Scientist: The target is the excreted virulence factor EspC from Saccharopolyspora: MSESVSVSGHQALYVDLDRAPELLAELDGVREKYEAAQDVAYELSRIMPPFGDDVTVEVFRQLGERAQGGERSLFDTAQGMIDWIDGFKAAVQKAIDEHKRIDNETWMA

The starting antibody Fv is: VH: QVQLVQSGAEVKKPGASVKVSCKASGYSVTRFYTHWVRQAPGQGLEWMGEIGRSRDRKNYNEKFNTRVTMTRDTSTSTVYMELSSLRSEDTAVYYCVLVSFSYSSPDTNYWGQGTTVTVSS VL: DIQLTQSPSFLSASVGDRVTITCSASTSSYWIEWYQQKPGKAPKLLIYTVSNLQSGVPSRFSGSGSGTEFTLTISSLQPEDFATYYCHQLSSKTGTFGQGTKLEIK

The two are predicted to dock like this:
Amino acid sequence: MSESVSVSGHQALYVDLDRAPELLAELDGVREKYEAAQDVAYELSRIMPPFGDDVTVEVFRQLGERAQGGERSLFDTAQGMIDWIDGFKAAVQKAIDEHKRIDNETWMA
Amino acid sequence: QVQLVQSGAEVKKPGASVKVSCKASGYSVTRFYTHWVRQAPGQGLEWMGEIGRSRDRKNYNEKFNTRVTMTRDTSTSTVYMELSSLRSEDTAVYYCVLVSFSYSSPDTNYWGQGTTVTVSS
Amino acid sequence: DIQLTQSPSFLSASVGDRVTITCSASTSSYWIEWYQQKPGKAPKLLIYTVSNLQSGVPSRFSGSGSGTEFTLTISSLQPEDFATYYCHQLSSKTGTFGQGTKLEIK
């Protein structure tokens, strides 16, 4: 059985509700990879320069800024993907719950 | 907007342990890196360590690494710091600090109100 | 492990003055933060990553420096700026605060 799912600010997407639990599990795996990328970004933003010369210090400052320093950083890009995944998962879970409620009501009637 | 509430003041004897809690409201603690900082009376700030968000990642100040344990309970949005084998020099105000690392969130450190721990015979 | 030494330890100044506080690191760093602390209160972050102003912090505060020498500058001191200031560095293994600089009204 396929149902359309609307994700905030996006067109409807069709989801096979028989396969939806499996989709949610796969999305958890992808979400975990984005969280791991965020932890890498956190570490990159804190690496001490190995040498004290101006070039080495500036290189590591630039690496740190690209890891955490704004909306296009590695950390914030991954956060955007996590937020999108969470919104999509919530919409799918809502569709699963509504389908179960309808089936239970029909069966009991 | 994150609001942090730490557990109340404690008086301990040398050799005992203390476990300070820090409860977040408004957001899950899994969105922040948690640091603990202490301040002895009339002294400066001292970093004790950090614990990661949803993964088991810990960095303890070498000074405390055998005596400190930092943990998290995601179901209650609470982080903990336990310091064992207390000494009189451990008398201090203990702060939890939740660090936001996202540009799209408020880019600020959220500090708890502090927990006074007094170690005396 | 990094040592941070602030200078001066005490500073007396008047409203409107330009104030500069120095933080010297024992090894090169670029992850210097600056905090303001008033008596009985938790510290408040002013500057992160050497020179980035924290949201809600007045623009009279600025940070600069590289290598082992870093500064916090207050361009025109206000009555609410009398406090103790700390520099701080966090690496992947440890964090360190400077000893603090107490800024008092003259």

Where do they meet?

Colleague: At a mostly helical site, where the target's acidic Glu35, Asp39, Glu43 and Asp76 accompany aromatic Tyr42 and Phe75 and a loop bearing Met48. The structures and outcomes here are all computed, not measured. Numbering is sequential along each chain, and contact partners are the target's unless marked heavy-chain or light-chain.

Scientist: What does light-chain serine 91 to alanine do in CDR-L3?

Colleague: It is predicted to be harmless, but no gain, so serine stays. Either residue rests against Met48, suggesting the hydroxyl matters little.

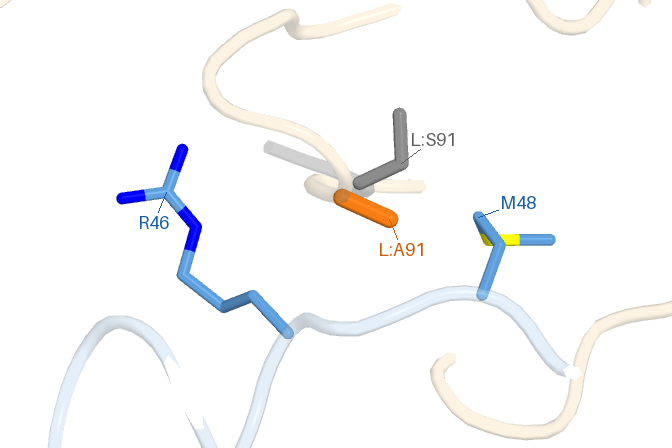
Light-chain serine 91 to alanine near Arg46 and Met48, with the old side chain gray, the new orange and target residues blue. Throughout, dashed lines are the polar contacts of just the one model drawn; the text goes by what most predictions agree on, which may be fewer bonds.

Scientist: And heavy-chain arginine 53 to leucine in CDR-H2, with tyrosine 103 to glycine and asparagine 109 to glutamate in CDR-H3?

Colleague: The modelled interaction gets stronger, and this mutant becomes the working design. Leucine gives up arginine's salt bridge to Asp39 but lies against Glu35, Gln38 and Phe75, its backbone hydrogen-bonding to Asp39. Glycine sheds tyrosine's packing around Gly70, Glu71 and Asp76, while position 109 makes no lasting contact. No single substitution can take the credit.

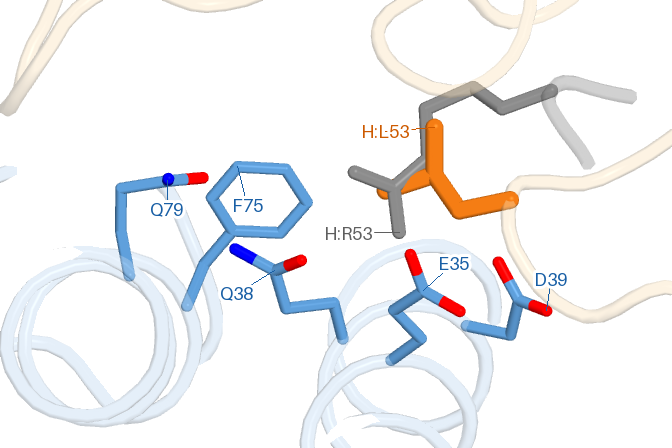
Heavy-chain arginine 53 to leucine near Glu35, Gln38, Asp39 and Phe75.

Scientist: Heavy-chain serine 54 to arginine in CDR-H2, with light-chain serine 29 to asparagine in CDR-L1?

Colleague: That is predicted to be very harmful. Arginine reaches Glu35 and Ala36 but loses serine's backbone hydrogen bond to Asp39, and asparagine loses a faint contact with Met48. Positive charge alone apparently isn't enough on this acidic surface.

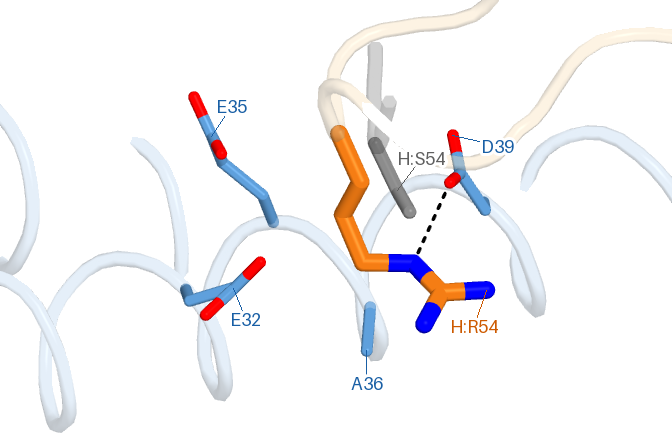
Heavy-chain serine 54 to arginine near Glu35, Ala36 and Asp39.

Scientist: What about light-chain serine 28 to glutamate and serine 29 to isoleucine?

Colleague: The modelled interaction gets much weaker. Glutamate, like serine, only grazes the target. Isoleucine meets Met48 more fully, but light-chain Trp31 loses its hydrogen bond to Ser45 and heavy-chain Arg55 its salt bridge to Glu32, perhaps outweighing the gains.

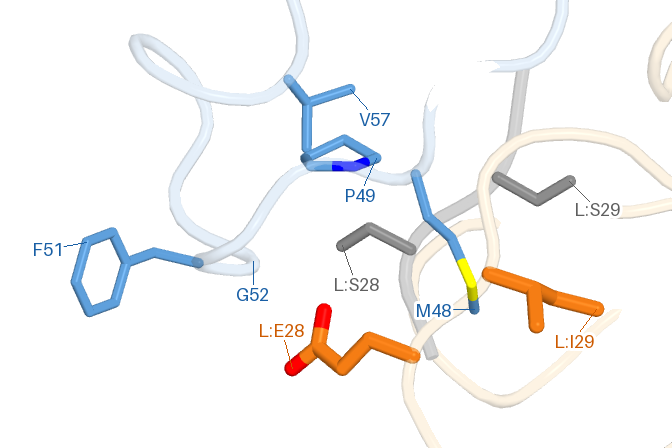
Light-chain serine 28 to glutamate and serine 29 to isoleucine near Met48, Pro49 and Gly52.

Scientist: Heavy-chain valine 29 to isoleucine, in CDR-H1?

Colleague: It is predicted to be helpful and joins the working design. Neither residue steadily touches the target, so the contacts don't explain why.

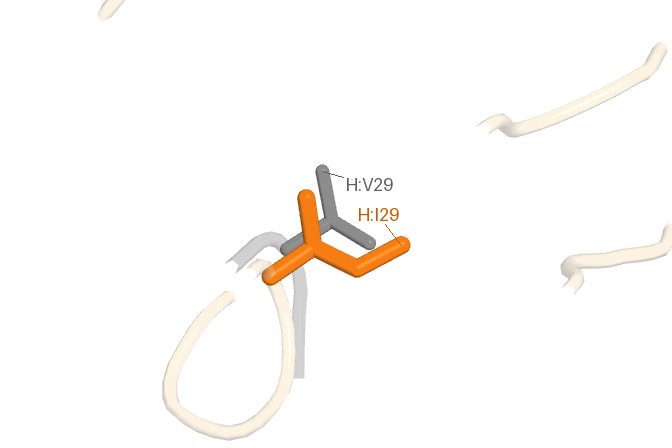
Heavy-chain valine 29 to isoleucine, with no target residue close enough to draw.

Scientist: How about heavy-chain tyrosine 33 to glycine in CDR-H1, plus glycine 103 to serine?

Colleague: The pair is predicted to be very harmful. In the working design, the tyrosine hydrogen-bonds to Asp39 and meets Tyr42 and Phe75, while the glycine's backbone bonds to Gln68 and Asp76. The mutant cannot be placed reliably, so losing the ring is only a plausible cause.

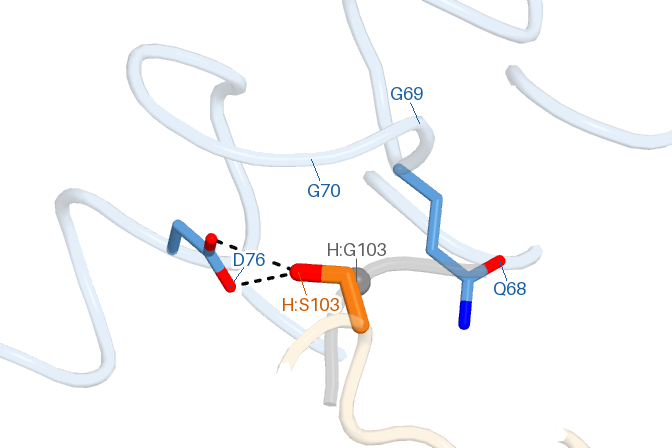
Heavy-chain glycine 103 to serine near Gln68 and Asp76.

Scientist: Heavy-chain arginine 57 to glycine in CDR-H2, with light-chain serine 28 to aspartate?

Colleague: The modelled interaction weakens sharply. Glycine cannot replace arginine's packing along Asp39, Tyr42 and Glu43, or its Glu43 salt bridge, and aspartate merely brushes Met48. The antibody shifts, losing CDR-H3's backbone bonds to Gln68 and Asp76.

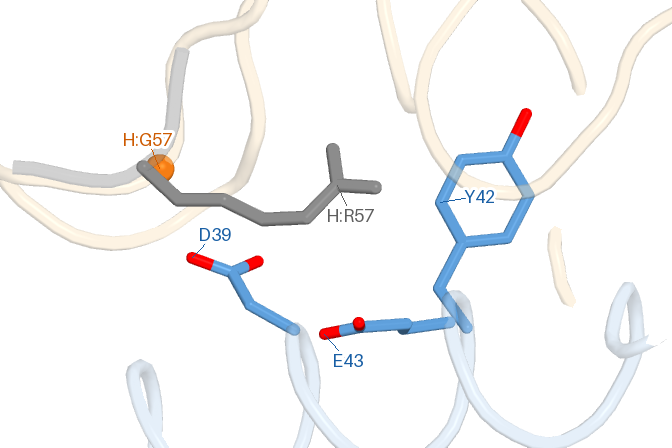
Heavy-chain arginine 57 to glycine near Asp39, Tyr42 and Glu43.

Scientist: And heavy-chain leucine 53 to tyrosine alone?

Colleague: It is predicted to be highly harmful. The ring trades Glu35 for packing against Asp39 and Tyr42, while heavy-chain Tyr33 loses Asp39 and Phe75, and heavy-chain Glu50 its hydrogen bond to Tyr42. The added bulk probably crowds its neighbours.

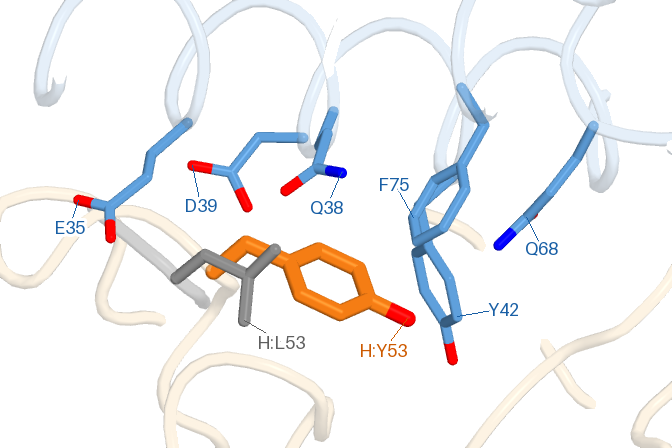
Heavy-chain leucine 53 to tyrosine near Gln38, Asp39, Tyr42 and Phe75.

Scientist: Heavy-chain tyrosine 33 to arginine, with light-chain tyrosine 30 to phenylalanine in CDR-L1?

Colleague: Here the modelled interaction gets weaker. Arginine forms a salt bridge with Asp39 and keeps Tyr42 but loses Phe75. Phenylalanine keeps Arg61 and adds Pro49 and Val57. The charge pair may not repay the lost aromatic contact.

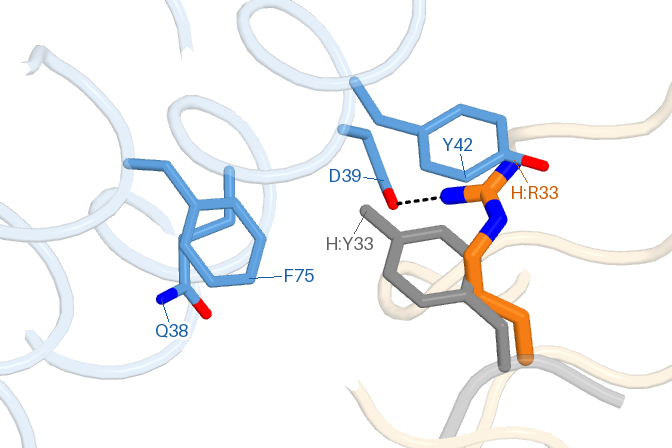
Heavy-chain tyrosine 33 to arginine near Asp39, Tyr42 and Phe75.

Scientist: What about reverting heavy-chain leucine 53 to arginine and glycine 103 to tyrosine?

Colleague: Reverting is predicted to be very harmful. Arginine regains its Asp39 salt bridge and tyrosine its packing, but backbone bonds vanish from heavy-chain positions 53 and 54 to Asp39, and from 103 to Gln68. At least one of the replaced residues seems to matter, possibly through those bonds.

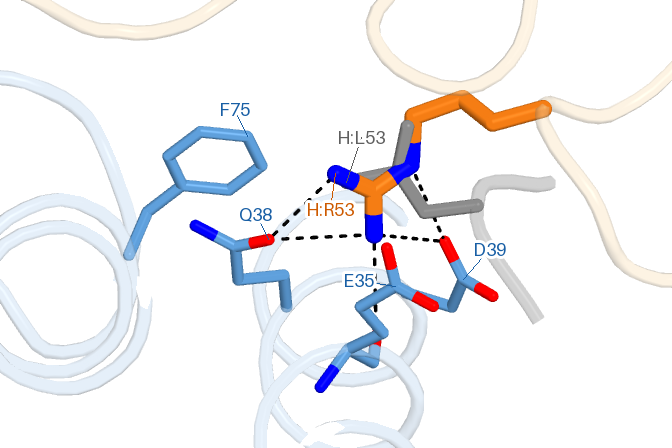
Heavy-chain leucine 53 to arginine near Glu35, Gln38 and Asp39.

Scientist: Heavy-chain serine 54 to aspartate and arginine 57 to asparagine?

Colleague: The modelled interaction becomes far weaker. No dependable arrangement emerges, so the new contacts are unknown. Adding negative charge beside Asp39 while removing Glu43's positive partner could repel this acidic helix.

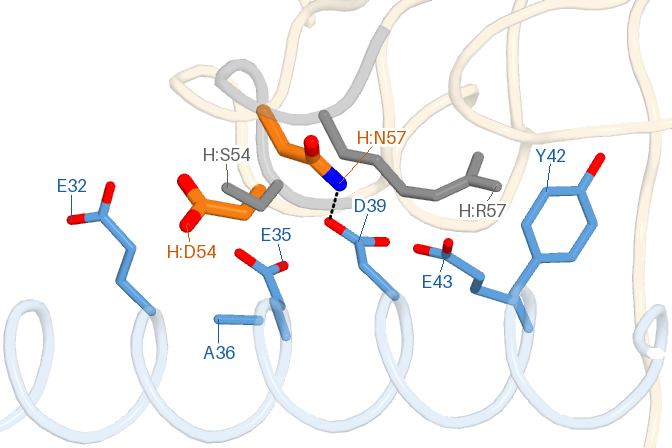
Heavy-chain serine 54 to aspartate and arginine 57 to asparagine near Ala36, Asp39 and Glu43.

Scientist: Heavy-chain threonine 30 to tryptophan in CDR-H1, with leucine 53 to phenylalanine?

Colleague: Together they are predicted to be very harmful. Threonine only skims the target's Arg31, whereas tryptophan lies against Glu35. Phenylalanine keeps leucine's contacts and adds Asp39 packing, yet heavy-chain Tyr33 loses Phe75, again suggesting crowding.

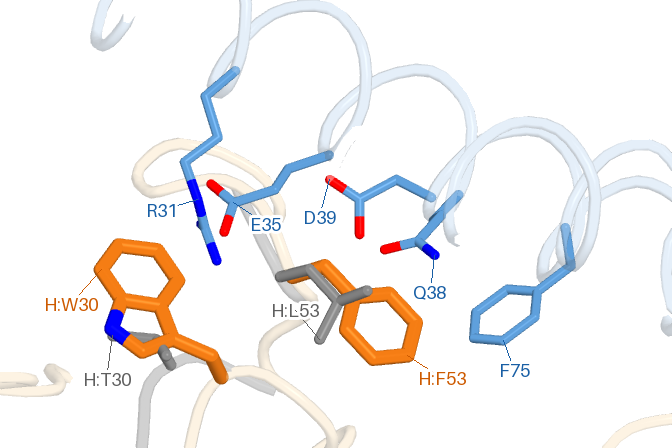
Heavy-chain threonine 30 to tryptophan and leucine 53 to phenylalanine near target Arg31, Glu35 and Phe75.

Scientist: And heavy-chain leucine 53 to phenylalanine with glycine 103 to proline?

Colleague: That makes the modelled interaction much weaker. Proline touches Gly69, but the backbone bonds to Gln68 and Asp76 disappear, plausibly because it is rigid and lacks an amide hydrogen. Phenylalanine loses leucine's Glu35 contact, and heavy-chain Tyr33 again parts from Phe75.

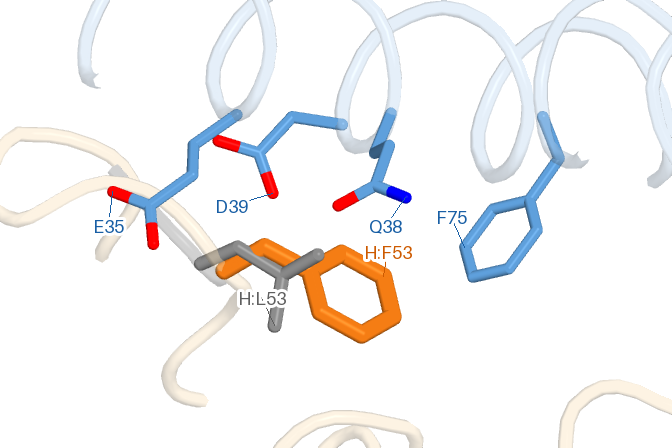
Heavy-chain leucine 53 to phenylalanine near Glu35, Gln38, Asp39 and Phe75.

Scientist: Heavy-chain arginine 57 to tyrosine, with serine 105 to threonine in CDR-H3?

Colleague: The modelled interaction gets stronger, and both enter the working design. Tyrosine still covers Asp39 and Tyr42, though the Glu43 salt bridge goes. Asp39 gains packing from heavy-chain Tyr33 and another hydrogen bond from heavy-chain Ser54. Packing may matter more than charge here, although threonine, which like serine makes no steady contact, could contribute indirectly.

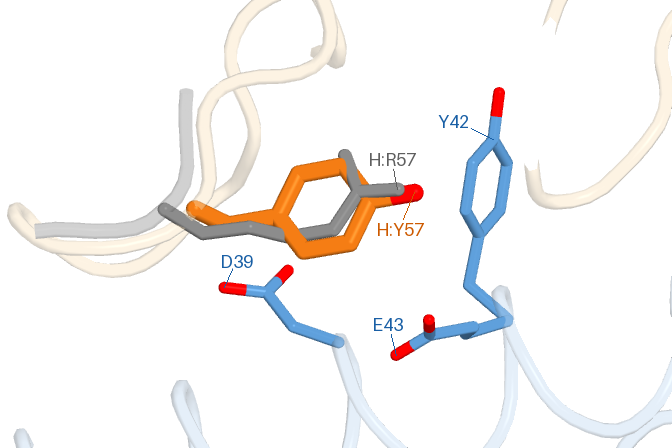
Heavy-chain arginine 57 to tyrosine near Asp39, Tyr42 and Glu43.

Scientist: Heavy-chain glycine 52 to arginine and leucine 53 to lysine in CDR-H2, plus light-chain tyrosine 30 to serine?

Colleague: This mutant is predicted to be very harmful. Where glycine hardly reaches Asp39, arginine packs there and pairs with Glu43, but heavy-chain Tyr57 loses Tyr42. Lysine swaps leucine's packing for hydrogen bonds to Gln38 and Gln79, and serine loses tyrosine's contacts with Pro49 and Phe60. The new polar contacts seem a poor exchange.

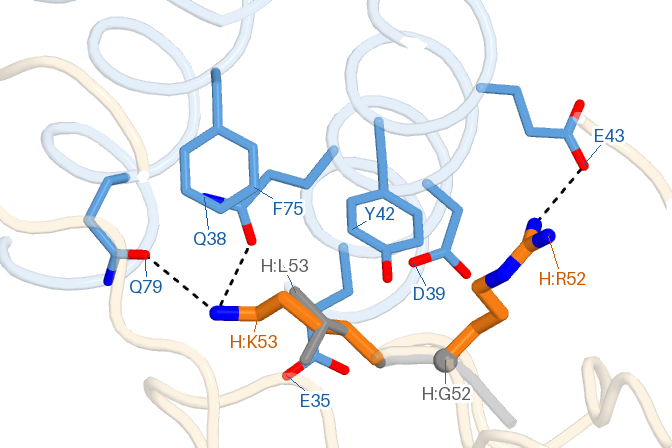
Heavy-chain glycine 52 to arginine and leucine 53 to lysine near Gln38, Asp39, Glu43 and Gln79.

Scientist: Which design comes out best?

Colleague: The working design, with heavy-chain Ile29, Leu53, Tyr57, Gly103, Thr105 and Glu109 and an unchanged light chain: VH: QVQLVQSGAEVKKPGASVKVSCKASGYSITRFYTHWVRQAPGQGLEWMGEIGLSRDYKNYNEKFNTRVTMTRDTSTSTVYMELSSLRSEDTAVYYCVLVSFSGSTPDTEYWGQGTTVTVSS VL: DIQLTQSPSFLSASVGDRVTITCSASTSSYWIEWYQQKPGKAPKLLIYTVSNLQSGVPSRFSGSGSGTEFTLTISSLQPEDFATYYCHQLSSKTGTFGQGTKLEIK

Its modelled interaction is far stronger than the starting design's, with moderate confidence in the interface.

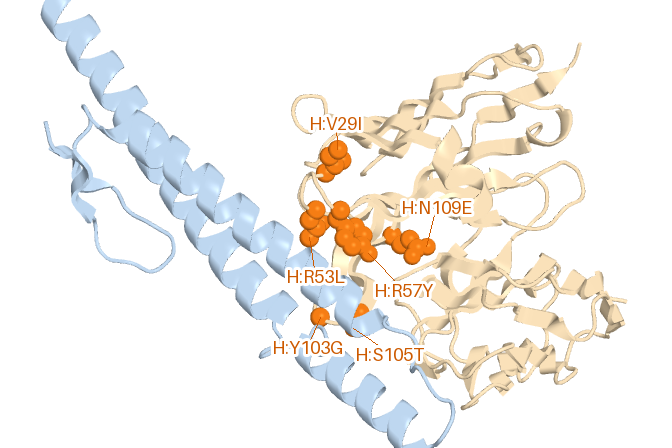
The final complex, with the target pale blue, the binder pale orange and the substituted side chains as orange spheres.

Scientist: So what does this target want from a binder?

Colleague: The predictions favor surrounding Asp39, Tyr42 and Phe75 with packing and hydrogen bonds, using heavy-chain tyrosines at 33 and 57, aliphatic Leu53, small Ser54 and aromatic Phe101. They also favor flexible heavy-chain Gly103, whose backbone meets Gln68 and Asp76, and keeping light-chain Tyr30 and Trp31 along the stretch from Ser45 to Pro49.

They disfavor rings or long positive side chains at heavy-chain 53, charge at 54, glycine at 33 or 57, and salt bridges gained at the expense of packing or backbone bonds. Of these warnings, only tyrosine at 53 rests on a single substitution; the rest are inferred from combinations.